# Nanobody variants against ribosomal protein bS20

Target, bacterial small ribosomal subunit protein bS20: MANHKSALKRARQNEERRIRNRARKTRMKNVIRSLEEAIASNSRETALERLKMAVSVIDTTASRGVIHKNTASRKVARLSKRVNAL

Starting nanobody: ELQLVESGGGLVQAGGSLTVSCAASGFLIFVSKVGWSRQAPGKERELVAYIDHLGRTKYEDTVKGRFTISRDNAKNTLYLQMNSLKPEDTAMYYCARLNRFSGEVDYWGQGTQVTVSG

In silico complex, binder last:
Amino acid sequence: MANHKSALKRARQNEERRIRNRARKTRMKNVIRSLEEAIASNSRETALERLKMAVSVIDTTASRGVIHKNTASRKVARLSKRVNAL
Amino acid sequence: ELQLVESGGGLVQAGGSLTVSCAASGFLIFVSKVGWSRQAPGKERELVAYIDHLGRTKYEDTVKGRFTISRDNAKNTLYLQMNSLKPEDTAMYYCARLNRFSGEVDYWGQGTQVTVSG
Repeated sequence: MANHKSALKRARQNEERRIRNRARKTRMKNVIRSLEEAIASNSRETALERLKMAVSVIDTTASRGVIHKNTASRKVARLSKRVNAL
Repeated sequence: ELQLVESGGGLVQAGGSLTVSCAASGFLIFVSKVGWSRQAPGKERELVAYIDHLGRTKYEDTVKGRFTISRDNAKNTLYLQMNSLKPEDTAMYYCARLNRFSGEVDYWGQGTQVTVSG
């Protein structure tokens, strides 16, 4: 059994991880929202620029294990289809 | 509907140059992992080069320094510039879309023939 100091260290490390993962999800949600605003405005040029950023952030979020790779692929596919239709 | 249409193949003399093109529809190349494979008669299809959504490229060792993969995002078109061609480069060249994580091909074009003589 880990001693008291070891248990406190693990608890702190777990909390720091949770904070980082939440920040990564928030960044992903923000870039997707920004892209969706450009799509809603029917602004193809702006949407293409924002799609490039969104794909990068979504893929990084998946590579860090914050979301599953299948989820990342679905998000990119759906967003790309909408932008391609502009 | 998703399509990959290759063009630009032909007959070229050894030491010459040729560019093949792949026009994509139904998806956006610049946020995709796409590449070129080739198949010589009686041989297995082999990956020649790919470019990912970040613009990173990779080449098979036998073509490195002679072939250049590139894309034109405005035309949604993938290119393979082939220089210093050798008879061994004779093959059907296929455009392909790759899964970004596994690297497996999830869609093939119909191919364009490159023949290097001499």

The site lies on the target's helices. From the binder's first variable loop, CDR1, Leu28 rests against target Asn84, Phe30 against target Leu48 and Lys52, and Val31 against target Leu51 and Val55. His53 in CDR2 also meets target Val55. In CDR3, Arg100 forms a salt bridge with target Asp59 and lies against target Val76, while Phe101 covers target Ala62, Lys69 and Ala72.

All structures and binding outcomes here come from a model's predictions, and none has been measured experimentally. Every swap is in the binder, and numbering runs sequentially along each chain rather than by an antibody scheme.

## Round 1

Gly103Arg and Asp106Glu, both in CDR3, are together predicted to strengthen binding over the start. The first adds a long, positive side chain and the second lengthens an acidic one. Neither position holds a lasting contact with the target before or after, so the contacts leave the gain unexplained. Both swaps carry forward.

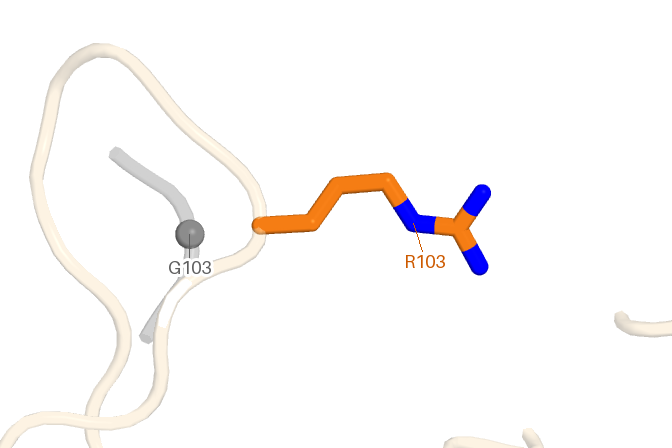
Gly103Arg, with the old residue gray and the new one orange; target residues, blue in close-ups, are too distant to appear here. In every panel, a dashed line is a polar contact in that particular model; only those that persist from model to model count as bonds in the text.

## Round 2

Phe101Asp is computed to be unfavorable against the best design so far. The CDR3 ring lies across target Asp59, Ala62, Lys69 and Ala72, whereas the aspartate variant cannot be placed reliably. Trading a broad nonpolar surface for a negative charge near target Asp59 is a plausible cause. Phe101 stays.

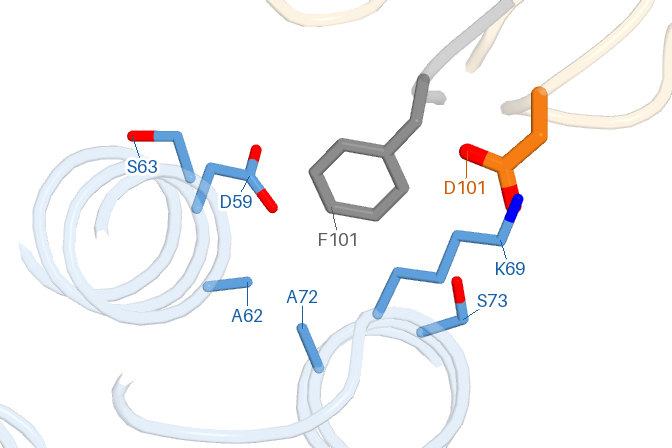
Phe101Asp beside target Asp59, Ala62, Lys69 and Ala72.

## Round 3

Combining Phe30Arg with Arg100Tyr is predicted to weaken binding greatly. Beforehand, binder Phe30 touches target Leu48, and binder Arg100 pairs with target Asp59 while leaning on target Val76. Afterward, the binding arrangement is uncertain. One swap puts charge at a hydrophobic contact and the other removes charge from a salt bridge, so either could contribute. Neither is kept.

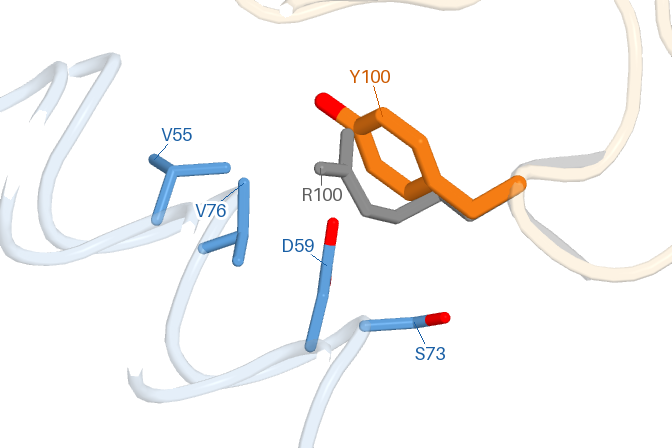
Arg100Tyr, overlaid on the earlier design's pose, with target Val55, Asp59, Ser73 and Val76.

## Round 4

The pair Phe30Asp and Phe101Leu is computed to be unfavorable and is dropped. It removes the CDR1 ring from target Leu48 and the CDR3 ring from the patch around target Ala62 and Ala72, leaving no dependable model of the complex. Aspartate is a poor partner for leucine, and Leu101 lacks the old ring's flat face, but their effects cannot be separated.

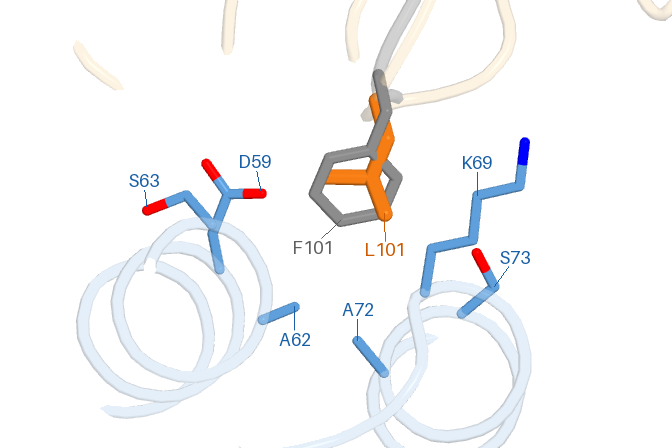
Phe101Leu near target Asp59, Ala62, Lys69 and Ala72.

## Round 5

Arg100Gln and Phe101Tyr, neighbors in CDR3, are jointly predicted to weaken binding. Glutamine can form hydrogen bonds but cannot reproduce the salt bridge to target Asp59. Tyrosine adds a polar hydroxyl to the ring that covers target Ala62 and Ala72. The variant's placement is too doubtful to show which change matters, and both are set aside.

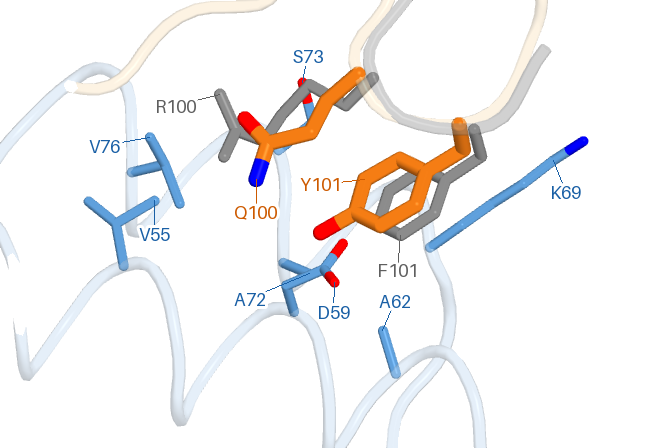
Arg100Gln and Phe101Tyr with target Asp59, Ala62, Lys69, Ala72 and Val76.

## Round 6

In CDR2, His53Tyr is computed to be favorable. Histidine sits against target Val55, and tyrosine keeps that contact while extending to target Ser56. The larger ring probably covers this stretch of helix more fully. Tyr53 joins the best design so far.

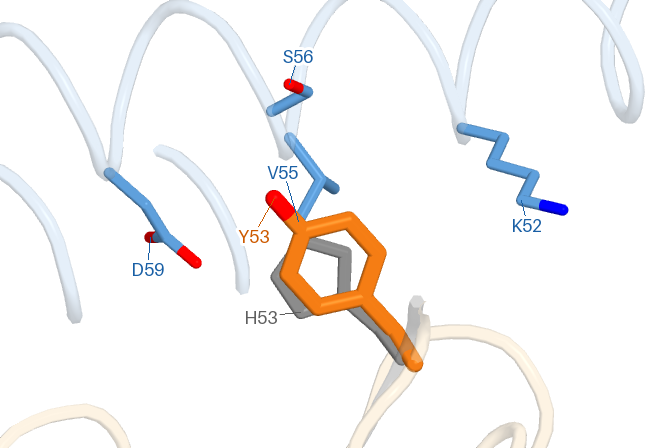
His53Tyr beside target Lys52, Val55, Ser56 and Asp59.

## Round 7

On its own, Arg100Gln is predicted to weaken binding sharply. Arginine offers a positive tip to target Asp59 and a long side chain to target Val76. With the shorter, neutral glutamine, the model finds no convincing fit. This swap isolates position 100 and suggests that its charge, its reach or both are important. Arg100 is retained.

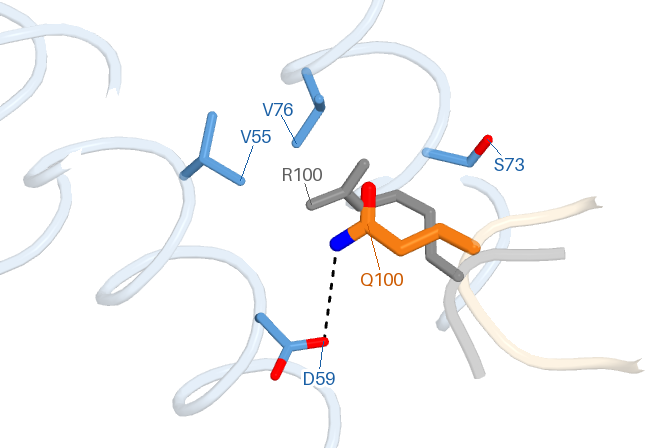
Arg100Gln with target Val55, Asp59, Ser73 and Val76.

## Round 8

Arg100Val is computed to be strongly unfavorable, and the variant has no trustworthy position on the target. Valine might suit target Val76 in principle, but it is short and cannot pair with target Asp59. Nonpolar character alone seems unable to replace arginine, which stays.

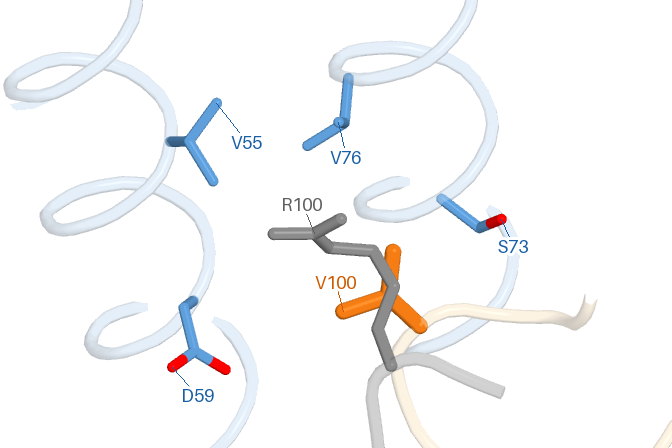
Arg100Val near target Val55, Asp59, Ser73 and Val76.

## Round 9

The CDR1 swap Leu28Tyr is predicted to weaken binding. Leucine rests on target Asn84. Tyrosine keeps that contact, reaches target Val83 and forms a hydrogen bond with target Arg44. These added contacts do not account for the loss, a reminder that touching more of the target need not help. Leu28 remains.

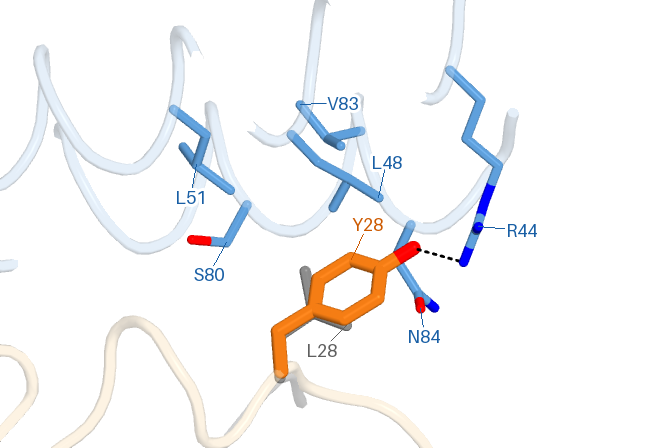
Leu28Tyr among target Arg44, Leu48, Val83 and Asn84.

## Round 10

Together, Tyr53Phe and Leu54Lys in CDR2 are predicted to strengthen binding. The ring loses its hydroxyl but still lies against target Val55 and Ser56. Binder Leu54 has no stable partner on the target, and the lysine only grazes target Ser56. A less polar ring may suit target Val55, and lysine may tolerate solvent better than leucine, though this round cannot divide the credit. Both are adopted.

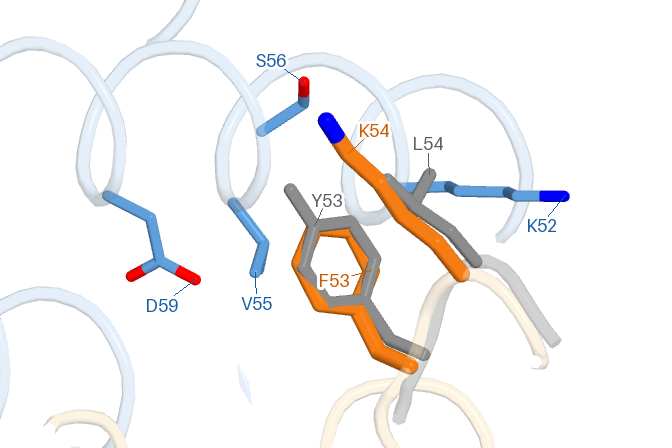
Tyr53Phe and Leu54Lys with target Lys52, Val55, Ser56 and Asp59.

## Round 11

With Gly26Thr and Phe30Met in CDR1, predicted binding is essentially unchanged. Position 26 brushes target Asn84 either way. Binder Phe30 contacts target Leu48 and Leu51, while methionine contacts target Leu48 and Lys52. A flexible hydrophobic chain appears able to stand in for the ring, at least in this pairing, but neither swap is taken forward.

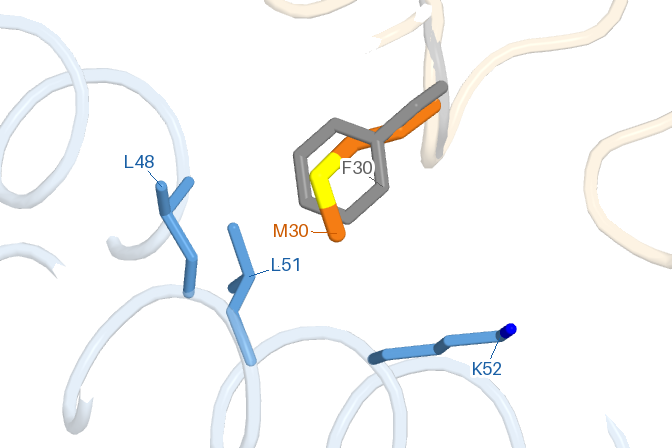
Phe30Met beside target Leu48, Leu51 and Lys52.

## Round 12

Gly26Tyr plus Phe101Val is computed to be highly unfavorable. Binder Gly26 only skims target Asn84, whereas binder Phe101 spans target Asp59, Ala62, Lys69 and Ala72. The variant yields no reliable complex. Valine is probably too small for that patch, although new bulk at position 26 could also interfere. Both swaps are discarded.

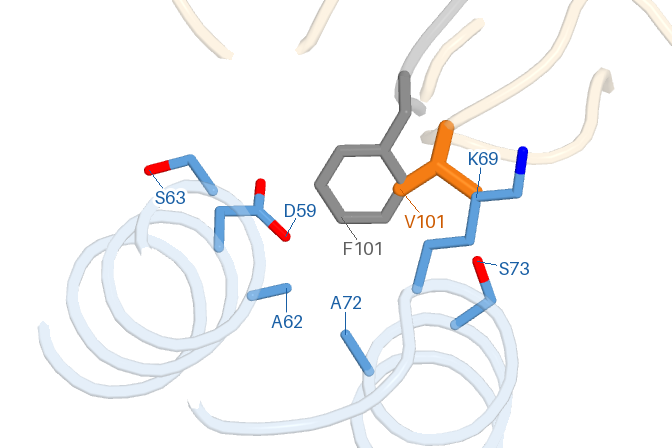
Phe101Val with target Asp59, Ala62, Lys69 and Ala72.

## Round 13

Leu28Val is computed to be roughly neutral. Valine keeps leucine's contact with target Asn84, adds target Leu48, Leu51 and Val83, and makes a backbone hydrogen bond to target Ser80. Binder Gly26 and Phe27 gain backbone hydrogen bonds to target Asn84, and binder Phe30 shifts from target Leu48 to Lys52. CDR1 seems to settle differently for no net benefit, so Leu28 stays.

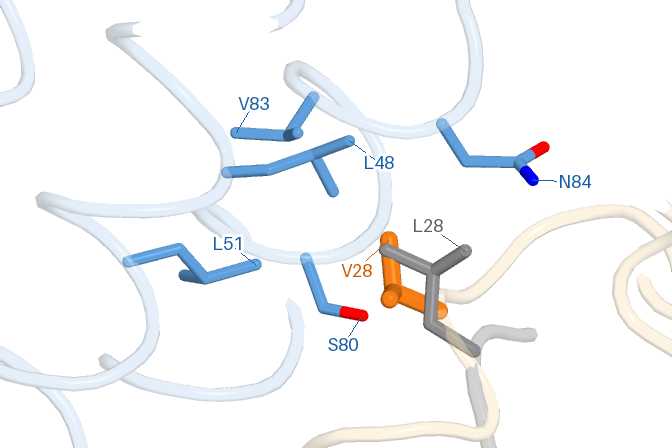
Leu28Val among target Leu48, Leu51, Ser80, Val83 and Asn84.

## Round 14

Ser32Asp, in CDR1, is predicted to strengthen binding. Neither serine nor aspartate engages the target consistently, but nearby binder residues gain contacts: Leu28 with target Val83, Phe30 with target Lys52, and Val31 with target Ser80. The effect may be indirect, through the loop's shape or a general attraction to this positively charged target. Asp32 carries forward.

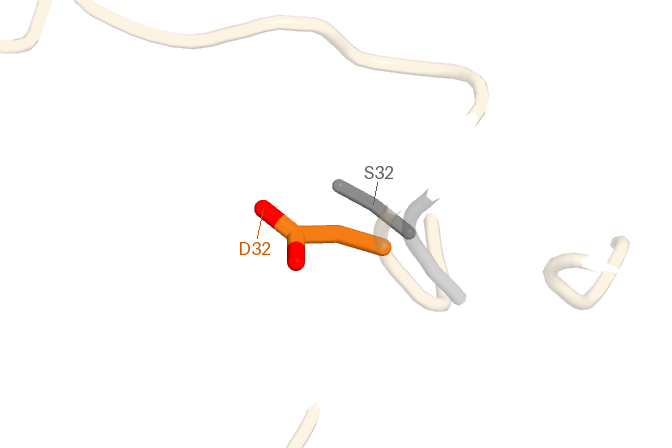
Ser32Asp, with no target residue near enough to be drawn.

## Round 15

Making Phe30Ile and Arg100Tyr at once is computed to be very unfavorable. Before the swaps, binder Phe30 lies on target Leu48 and Lys52, and binder Arg100 bridges to target Asp59 beside target Ser73 and Val76. No credible placement emerges afterward. Isoleucine remains hydrophobic, so rounds 7 and 8 make the lost arginine the likelier cause, without clearing Phe30Ile. The pair is dropped.

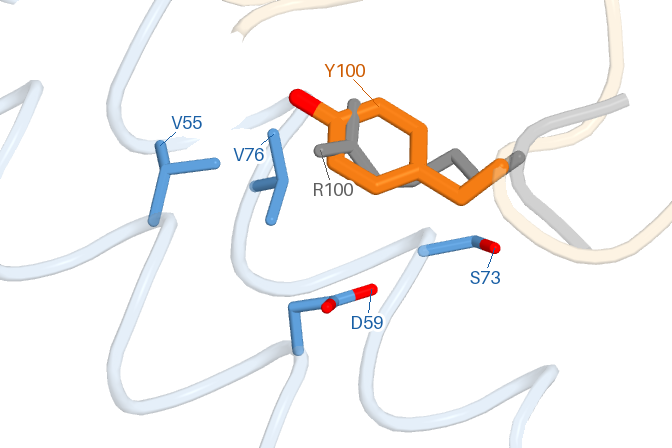
Arg100Tyr beside target Val55, Asp59, Ser73 and Val76.

## Round 16

Phe53Tyr is predicted to weaken binding. Phenylalanine contacts target Lys52, Val55 and Ser56. Tyrosine exchanges target Lys52 for Asp59, and binder Val31 loses touch with target Ser80. This isolates a preference for phenylalanine that round 10 could only suggest, perhaps because accommodating the hydroxyl shifts the ring. Phe53 is kept.

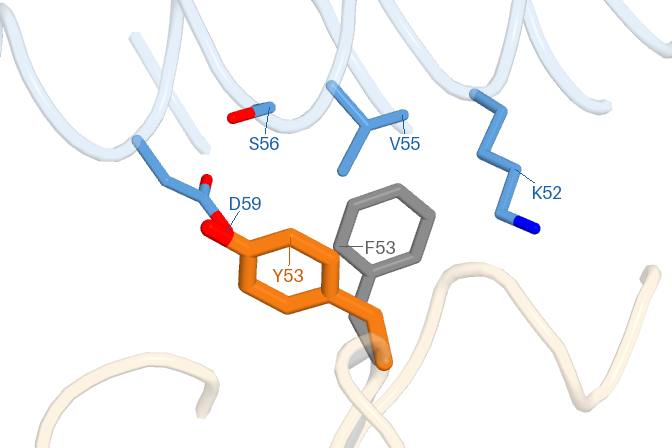
Phe53Tyr with target Lys52, Val55, Ser56 and Asp59.

## Round 17

At the same position, Phe53Glu is computed to be unfavorable. The ring's packing against target Lys52, Val55 and Ser56 gives way to a negative charge close to target Asp59. At target Ser80, binder Leu28 gains a backbone hydrogen bond while binder Val31 loses contact. Repulsion and lost packing probably both contribute, and the swap is not retained.

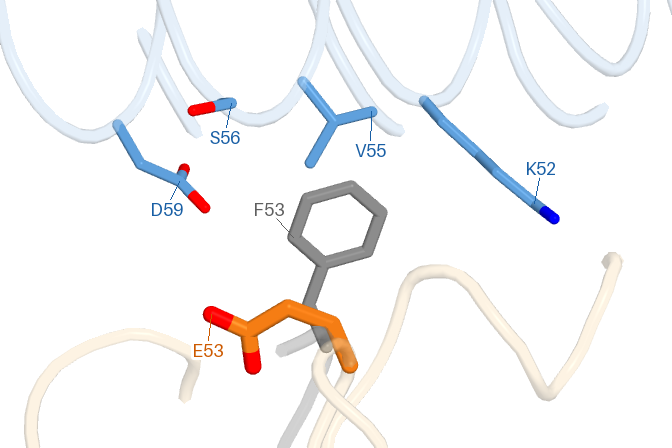
Phe53Glu near target Lys52, Val55, Ser56 and Asp59.

## Round 18

Val31Ser with Phe101His is predicted to weaken binding severely. Binder Val31 nestles against target Leu51, Val55 and Ser80, and binder Phe101 against target Ala62, Lys69 and Ala72. The variant's contacts cannot be assigned with confidence. Both replacements are smaller and more polar, so hydrophobic packing may suffer in either loop. Neither carries forward.

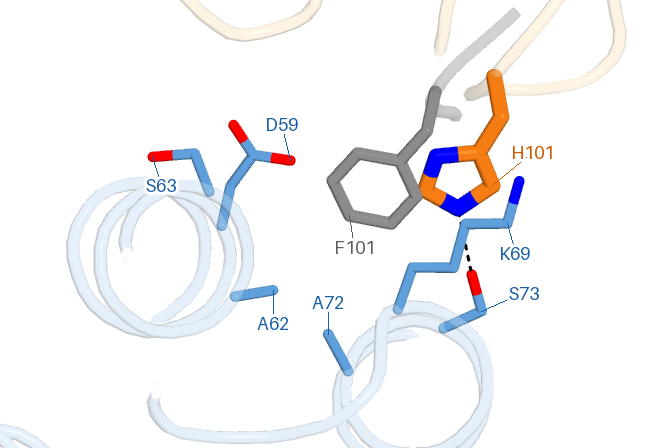
Phe101His beside target Asp59, Ala62, Lys69 and Ala72.

## Round 19

Leu28Ser and Phe101Asp are together computed to be unfavorable by a wide margin. They take the leucine from target Val83 and Asn84 and the ring from target Ala62, Lys69 and Ala72, and no well-defined complex results. Phe101Asp is unfavorable alone in round 2, but the design has since changed, so serine's share is unclear. Both are set aside.

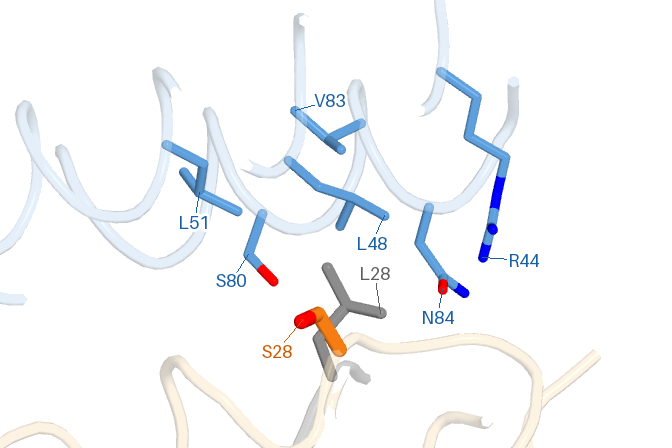
Leu28Ser among target Leu48, Leu51, Val83 and Asn84.

## The final design

The best design overall comes from round 14: ELQLVESGGGLVQAGGSLTVSCAASGFLIFVDKVGWSRQAPGKERELVAYIDFKGRTKYEDTVKGRFTISRDNAKNTLYLQMNSLKPEDTAMYYCARLNRFSREVEYWGQGTQVTVSG

It differs from the start by Ser32Asp, His53Phe, Leu54Lys, Gly103Arg and Asp106Glu. Together these are predicted to strengthen binding greatly, although confidence in the modelled interface is only moderate.

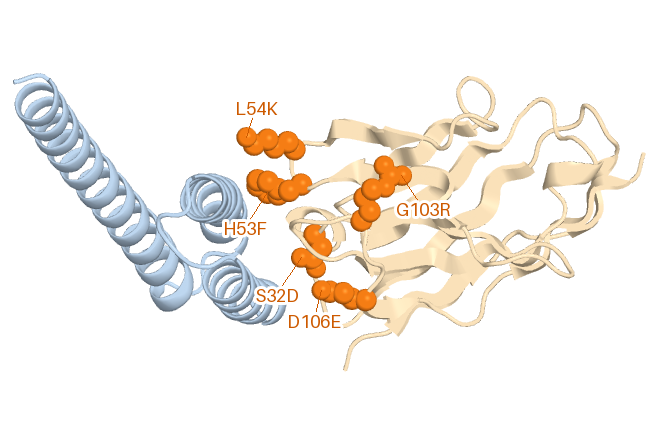
The whole final complex, with the target pale blue, the binder pale orange and side chains that differ from the start as orange spheres.

## What this target wants from a binder

In CDR3, the predictions favor arginine at position 100, long enough to lie along target Val76 and charged to pair with target Asp59. Beside it they favor phenylalanine at 101, spread over target Ala62, Lys69 and Ala72. Every variant that replaces either residue fares worse, though aspartate is the only replacement tested alone at 101.

In CDR2, they favor a nonpolar aromatic ring at 53 against target Lys52, Val55 and Ser56, with phenylalanine ahead of tyrosine and tyrosine ahead of histidine. In CDR1, they are consistent with hydrophobic side chains at 28, 30 and 31 facing the surface around target Leu48, Leu51, Val55 and Val83. Valine at 28 is tolerated, as is methionine at 30 when paired with Thr26, while position 31 is never tested alone. Away from direct contact, binder Asp32 and the pair Arg103 and Glu106 are also favored, for less certain reasons.

The predictions argue against neutral replacements at 100, acidic side chains at 53 or 101 near target Asp59, and tyrosine at 28. More tentatively, since the evidence comes from paired swaps, they discourage charged or small polar residues at the hydrophobic CDR1 contacts.